The target is a bacterial YCII-related domain-containing protein. Its site combines a helical face, strands beside it and the loops that join them, offering both hydrophobic patches and charged side chains. The binder is a 70-residue minibinder.

Target sequence: MKYILMMAAPKAGFDTYRAWSKQDMQAHLAVLNGINKELTETGEFVATEGLDWPDQARLVRAGKDGAPITDGVFPESKEFLAGYWIVDVESPERAYEIAARISGAAGPGGTPLNMPIEVRRIMTGKPGELCLEGSDPQSRAEGGPQKRRRP

Starting binder: MSEEDRRFLENFEEVIEDILEEMPEYYDELKSDPKNKDATKSELLEAVYKGYWNPTLAQMLSQFIRILQS

The structures and binding effects described here all come from computation, and none is an experimental finding.

At the start, the binder's first helix lies along target R18, K22 and M25. A loop reaches target N36 and E49, and the third helix runs from the strands past target Y17 and H28. This design is the current lead until a trial improves on it.

Trial 1, F8Y+T56H+Q63M, is predicted to weaken binding greatly. Binder Y8 keeps the phenylalanine's contacts, while M63 gives up hydrogen bonds to target D15 and R18. Binder H56 still hydrogen-bonds to target H28 and adds Y17, but its larger ring now presses on M7 and L32. Crowding is possible, though no mutation is isolated.

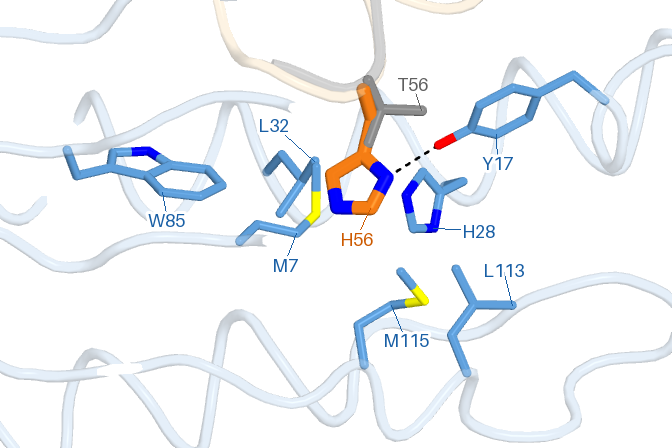
T56H among target M7, Y17, H28 and L32, with the old side chain gray, the new one orange and target residues blue. Here and below, any dashes link polar atoms that lie close in one sampled model; the text follows the consensus of the predictions, so the two can differ.

In trial 2, D18E+L57K+I67L, predicted affinity decreases sharply, and the binder cannot be placed reliably. Binder D18 had bonded to target K22 and Q26, and I67 only grazed R18. Binder L57 rested on target L29, a hydrophobic neighbor that may suit lysine poorly.

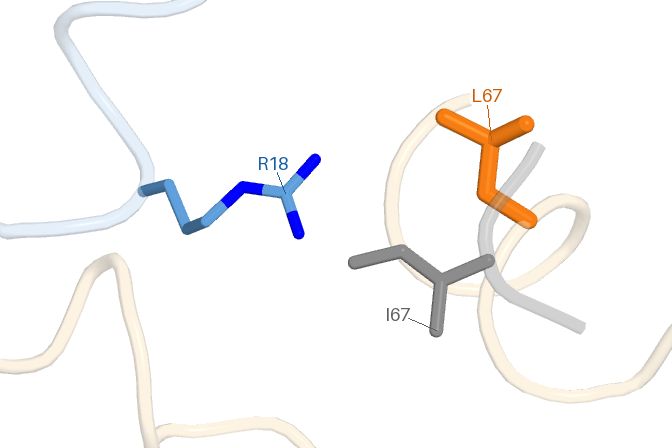
I67L beside target R18, overlaid on the lead's pose.

Trial 3 is V15A, and the predicted effect is negative. Valine lay against target K22, M25 and Q26, whereas alanine reaches only M25. Binder E14 also loses its salt bridge to target K22, suggesting that valine's bulk helps seat the first helix.

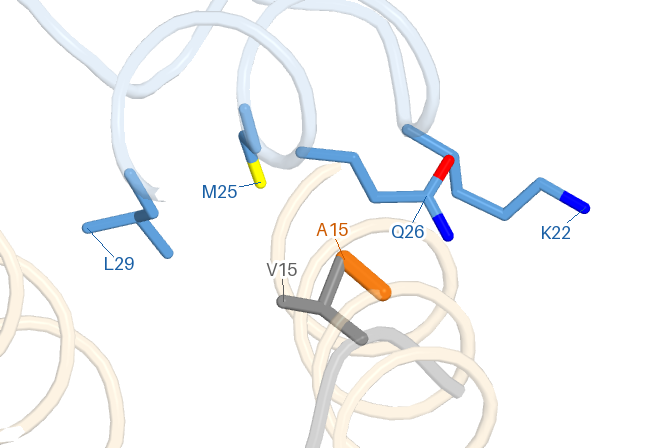
V15A with target K22, M25, Q26 and L29.

Trial 4, Y49A+A58I+Q63F, is computed to be very unfavorable. Binder I58 still sits on target G50, and F63 trades hydrogen bonds for packing that includes target Y17. Binder Y49 had scarcely met the target, yet nearby binder W53 loses its hydrogen bond to target E49. The added bulk may shift the fit, or the missing tyrosine may disturb the binder's fold.

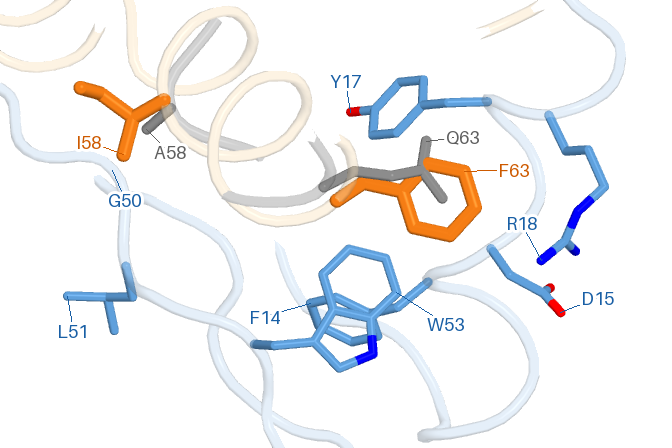
Q63F and A58I near target Y17, R18, G50 and W53.

For trial 5, D18H+W53I+R66G, the predicted effect is strongly negative, with no dependable bound structure. The mutations remove binder D18's charge opposite target K22, binder W53's ring against target T48 and E49, and binder R66's salt bridge to target D55. Any of these losses could matter.

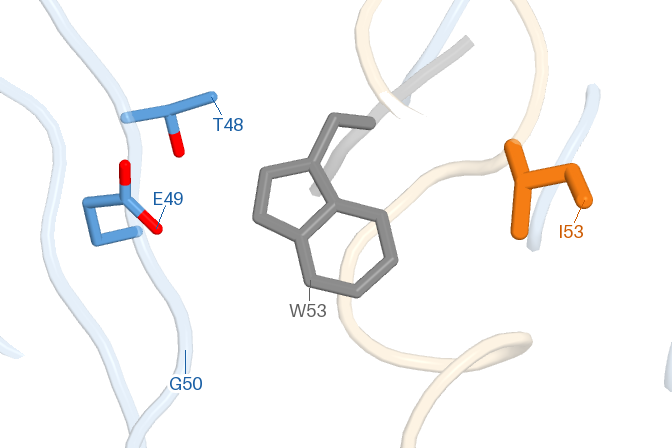
Binder W53I by target T48, E49 and G50, overlaid on the lead's pose.

With D5L+P55Q+I67E in trial 6, predicted affinity falls steeply, and the binder's position becomes uncertain. Binder D5 had paired with target R18, which I67 hardly reached. Binder P55 had nestled against target M7, G83, Y84 and W85, a patch that plausibly prefers a compact nonpolar ring to glutamine.

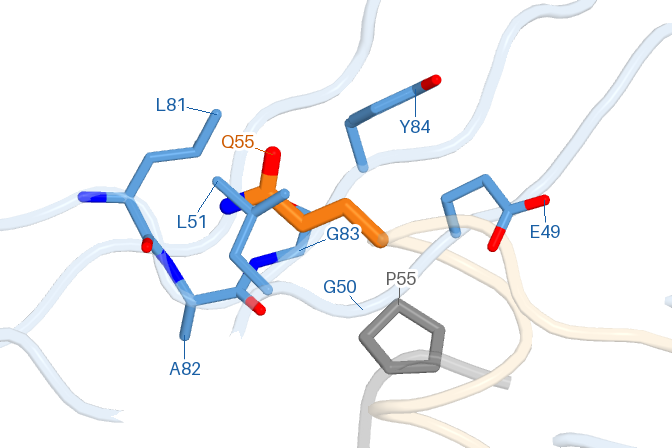
P55Q near target G50, G83 and Y84, overlaid on the lead's pose.

Trial 7, E4M+L57P+S62T, is predicted to weaken binding severely, and no trustworthy complex emerges. Binder E4 had leaned on target R18, and S62 had hydrogen-bonded to target D52 and W53. Proline at binder position 57 is a natural suspect, since it shortens the side chain facing target L29 and can distort a helix.

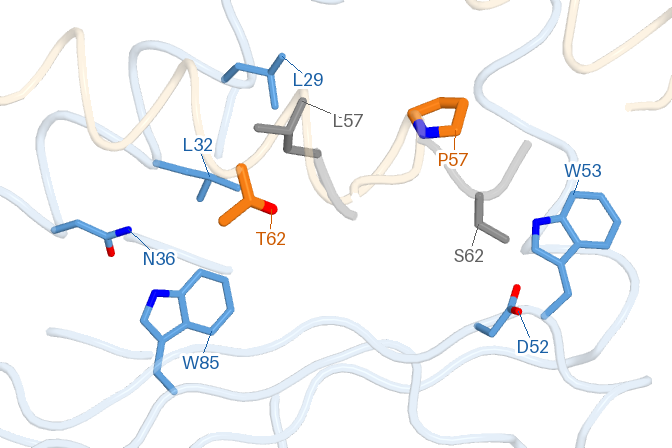
S62T and L57P with target L29, D52 and W53, overlaid on the lead's pose.

Trial 8 brings D5N+Y52R+N54E, computed to be highly unfavorable. The binding arrangement is unresolved. Besides neutralizing binder D5, it places charges where binder Y52 and N54 lay against target L29 and L32, which may be costly beside leucines.

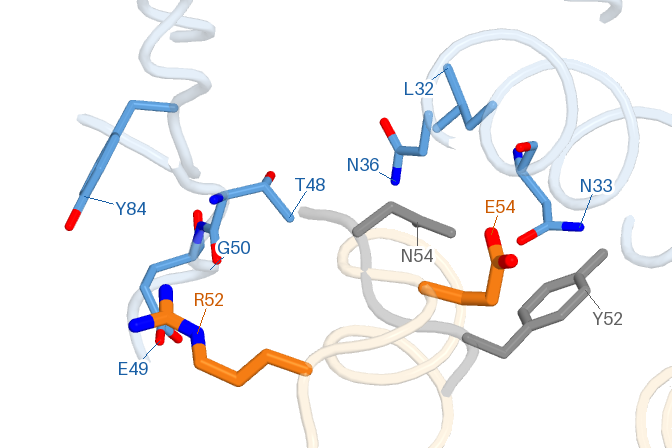
Y52R and N54E near target L32, N33 and N36, overlaid on the lead's pose.

In trial 9, M60P, predicted affinity decreases greatly, leaving no credible placement. Methionine had spanned target Y17, M25 and L29. Proline probably both empties that hydrophobic patch and kinks the binder's third helix.

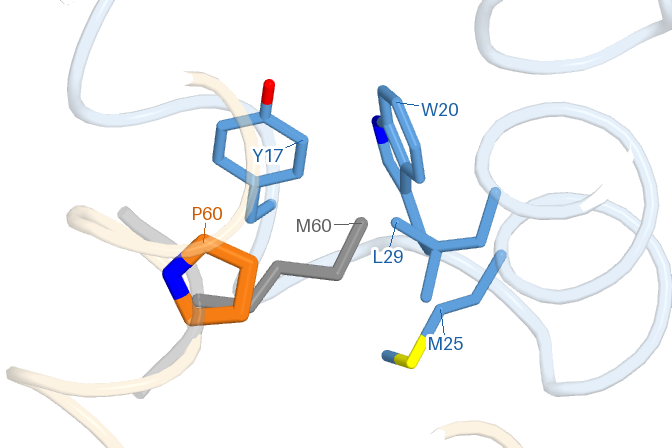
M60P with target Y17, W20, M25 and L29.

Trial 10, E4K+D18S+M60F, has a strongly negative predicted effect, and the interface cannot be modelled with confidence. Binder K4 brings positive charge toward target R18, S18 cannot form a salt bridge with target K22, and F60 replaces a flexible chain with a rigid ring. Their shares cannot be separated.

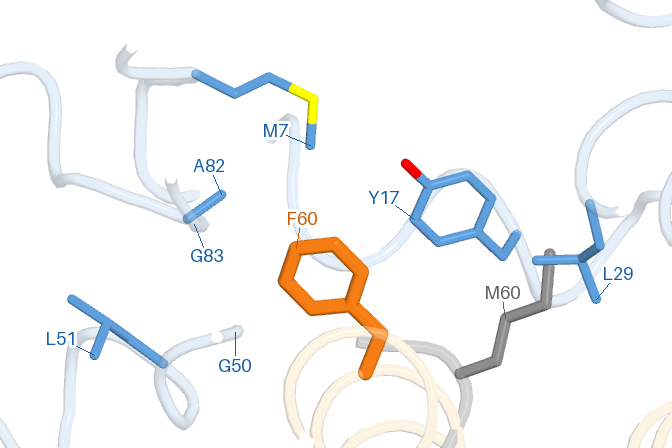
M60F with target M7, Y17 and L29, overlaid on the lead's pose.

Trial 11, F12L, is predicted to strengthen binding greatly. Phenylalanine made no consistent target contact, and leucine only brushes M25. Elsewhere, binder N11 gains target M25 and binder Y52 gains a hydrogen bond to target K37, while some other packing is lost. The direct contact does not explain so large a gain, so the helices may be settling differently. This variant becomes the current lead.

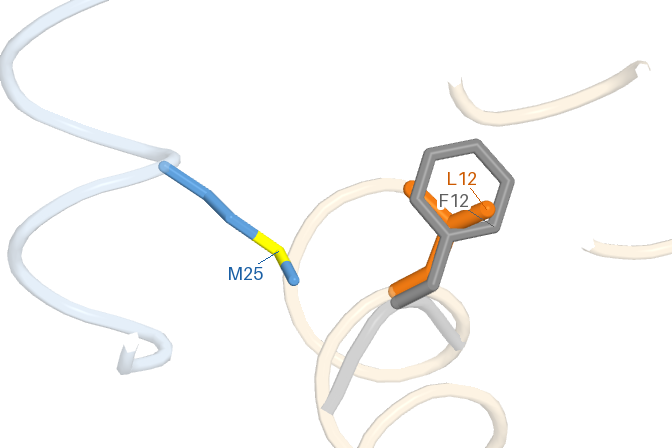
F12L beside target M25.

Trial 12 adds G51A+T56S+Q63L, and predicted affinity increases. Binder A51 rests on target K37, which glycine only skimmed. Binder S56 hydrogen-bonds to target Y17 as well as H28. Binder Q63 had touched only target W53 in the current lead, whereas L63 also covers Y17 and R18. Methionine and phenylalanine made similar contacts there in unfavorable combinations, so hydrophobicity alone is no guarantee. The credit belongs to the set, and all three join the current lead.

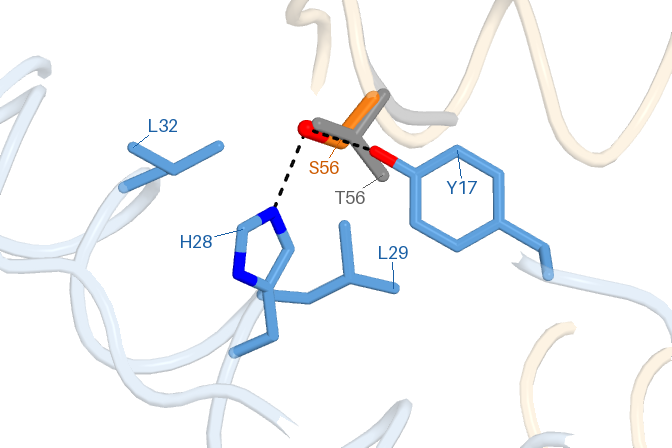
T56S with target Y17, H28, L29 and L32.

Trial 13, E4Q+L57Y+R66K, leaves predicted affinity about the same. Binder Q4 and Y57 still lie on target R18 and L29, and K66 preserves the packing on target W53 and the salt bridge to D55. Each replacement apparently does its predecessor's job, and the current lead stays.

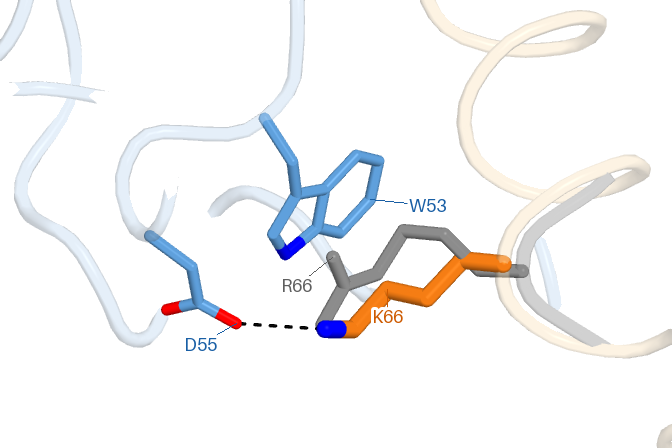
R66K with target W53 and D55.

For trial 14, D5Q, the predicted effect is neutral. The salt bridge to target R18 gives way to a glancing contact, so that charge pair seems dispensable here. The mutation is not kept.

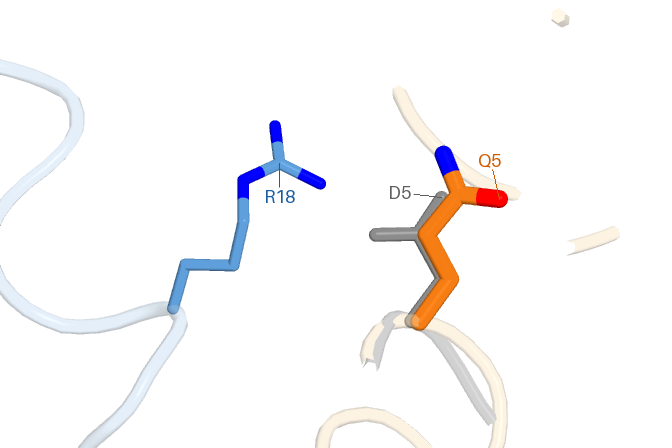
D5Q beside target R18.

Trial 15, E4Q, is computed to make little difference and is not adopted. Glutamine lies against target R18 as glutamate did, suggesting that this contact needs no negative charge.

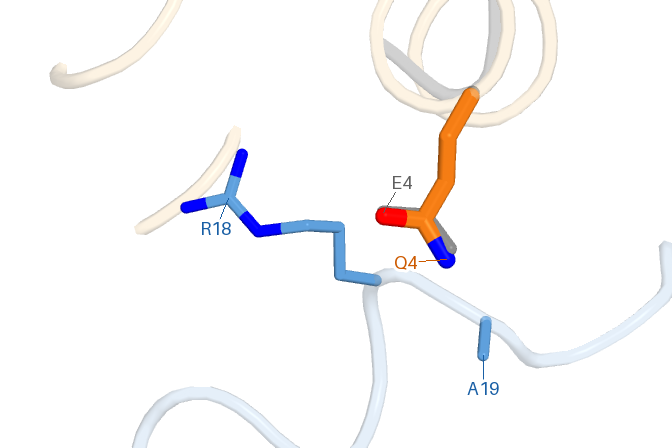
E4Q with target R18 and A19.

Trial 16, A51L+S56A+A58L, is predicted to weaken binding. Binder L51 extends to target N33 and L58 to target E49, but A56 cannot hydrogen-bond to target Y17 or H28. Binder Y52 also loses its hold on target N33 and K37. The extra packing apparently fails to repay these losses.

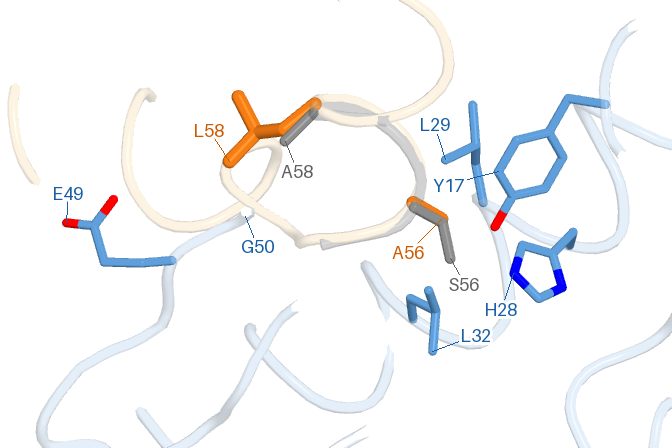
S56A and A58L with target Y17, H28, E49 and G50.

The best design overall comes from trial 12 and carries F12L+G51A+T56S+Q63L. It is predicted to bind far better than the start, with a confidently modelled interface.

Final binder: MSEEDRRFLENLEEVIEDILEEMPEYYDELKSDPKNKDATKSELLEAVYKAYWNPSLAQMLSLFIRILQS

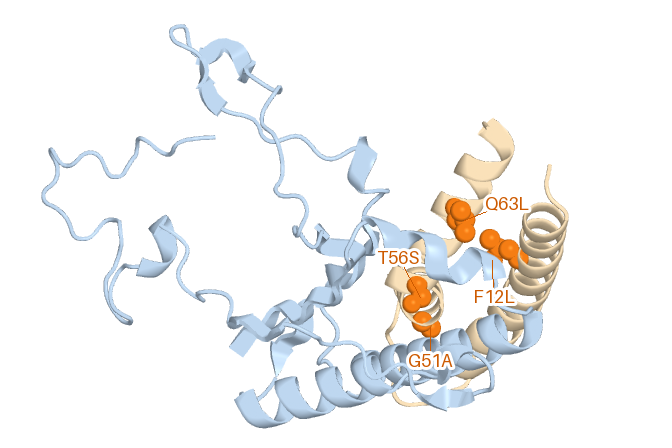
The final complex, with the target pale blue, the binder pale orange and side chains that differ from the start as orange spheres.

So what does this target want? On the binder's first helix, the predictions favor leucine over phenylalanine at 12 and valine over alanine at 15, both near target M25. On the third, they favor methionine at 60 against target Y17, M25 and L29. Evidence from combined mutations also supports binder alanine at 51, leucine at 63, and a small hydroxyl side chain at 56 facing target Y17 and H28.

The favored designs keep binder D18 opposite target K22, Y52 and W53 along target N33 to K37 and E49, P55 against the strands, and S62 beside target D52, though none was changed alone. Binder position 66 appears to accept either arginine or lysine opposite target D55, and positions 4 and 5 can each lose their charge. The predictions argue against proline at binder position 60 and, less certainly, against proline at 57, bulk at 56 or 58, and new charges beside target L29 and L32.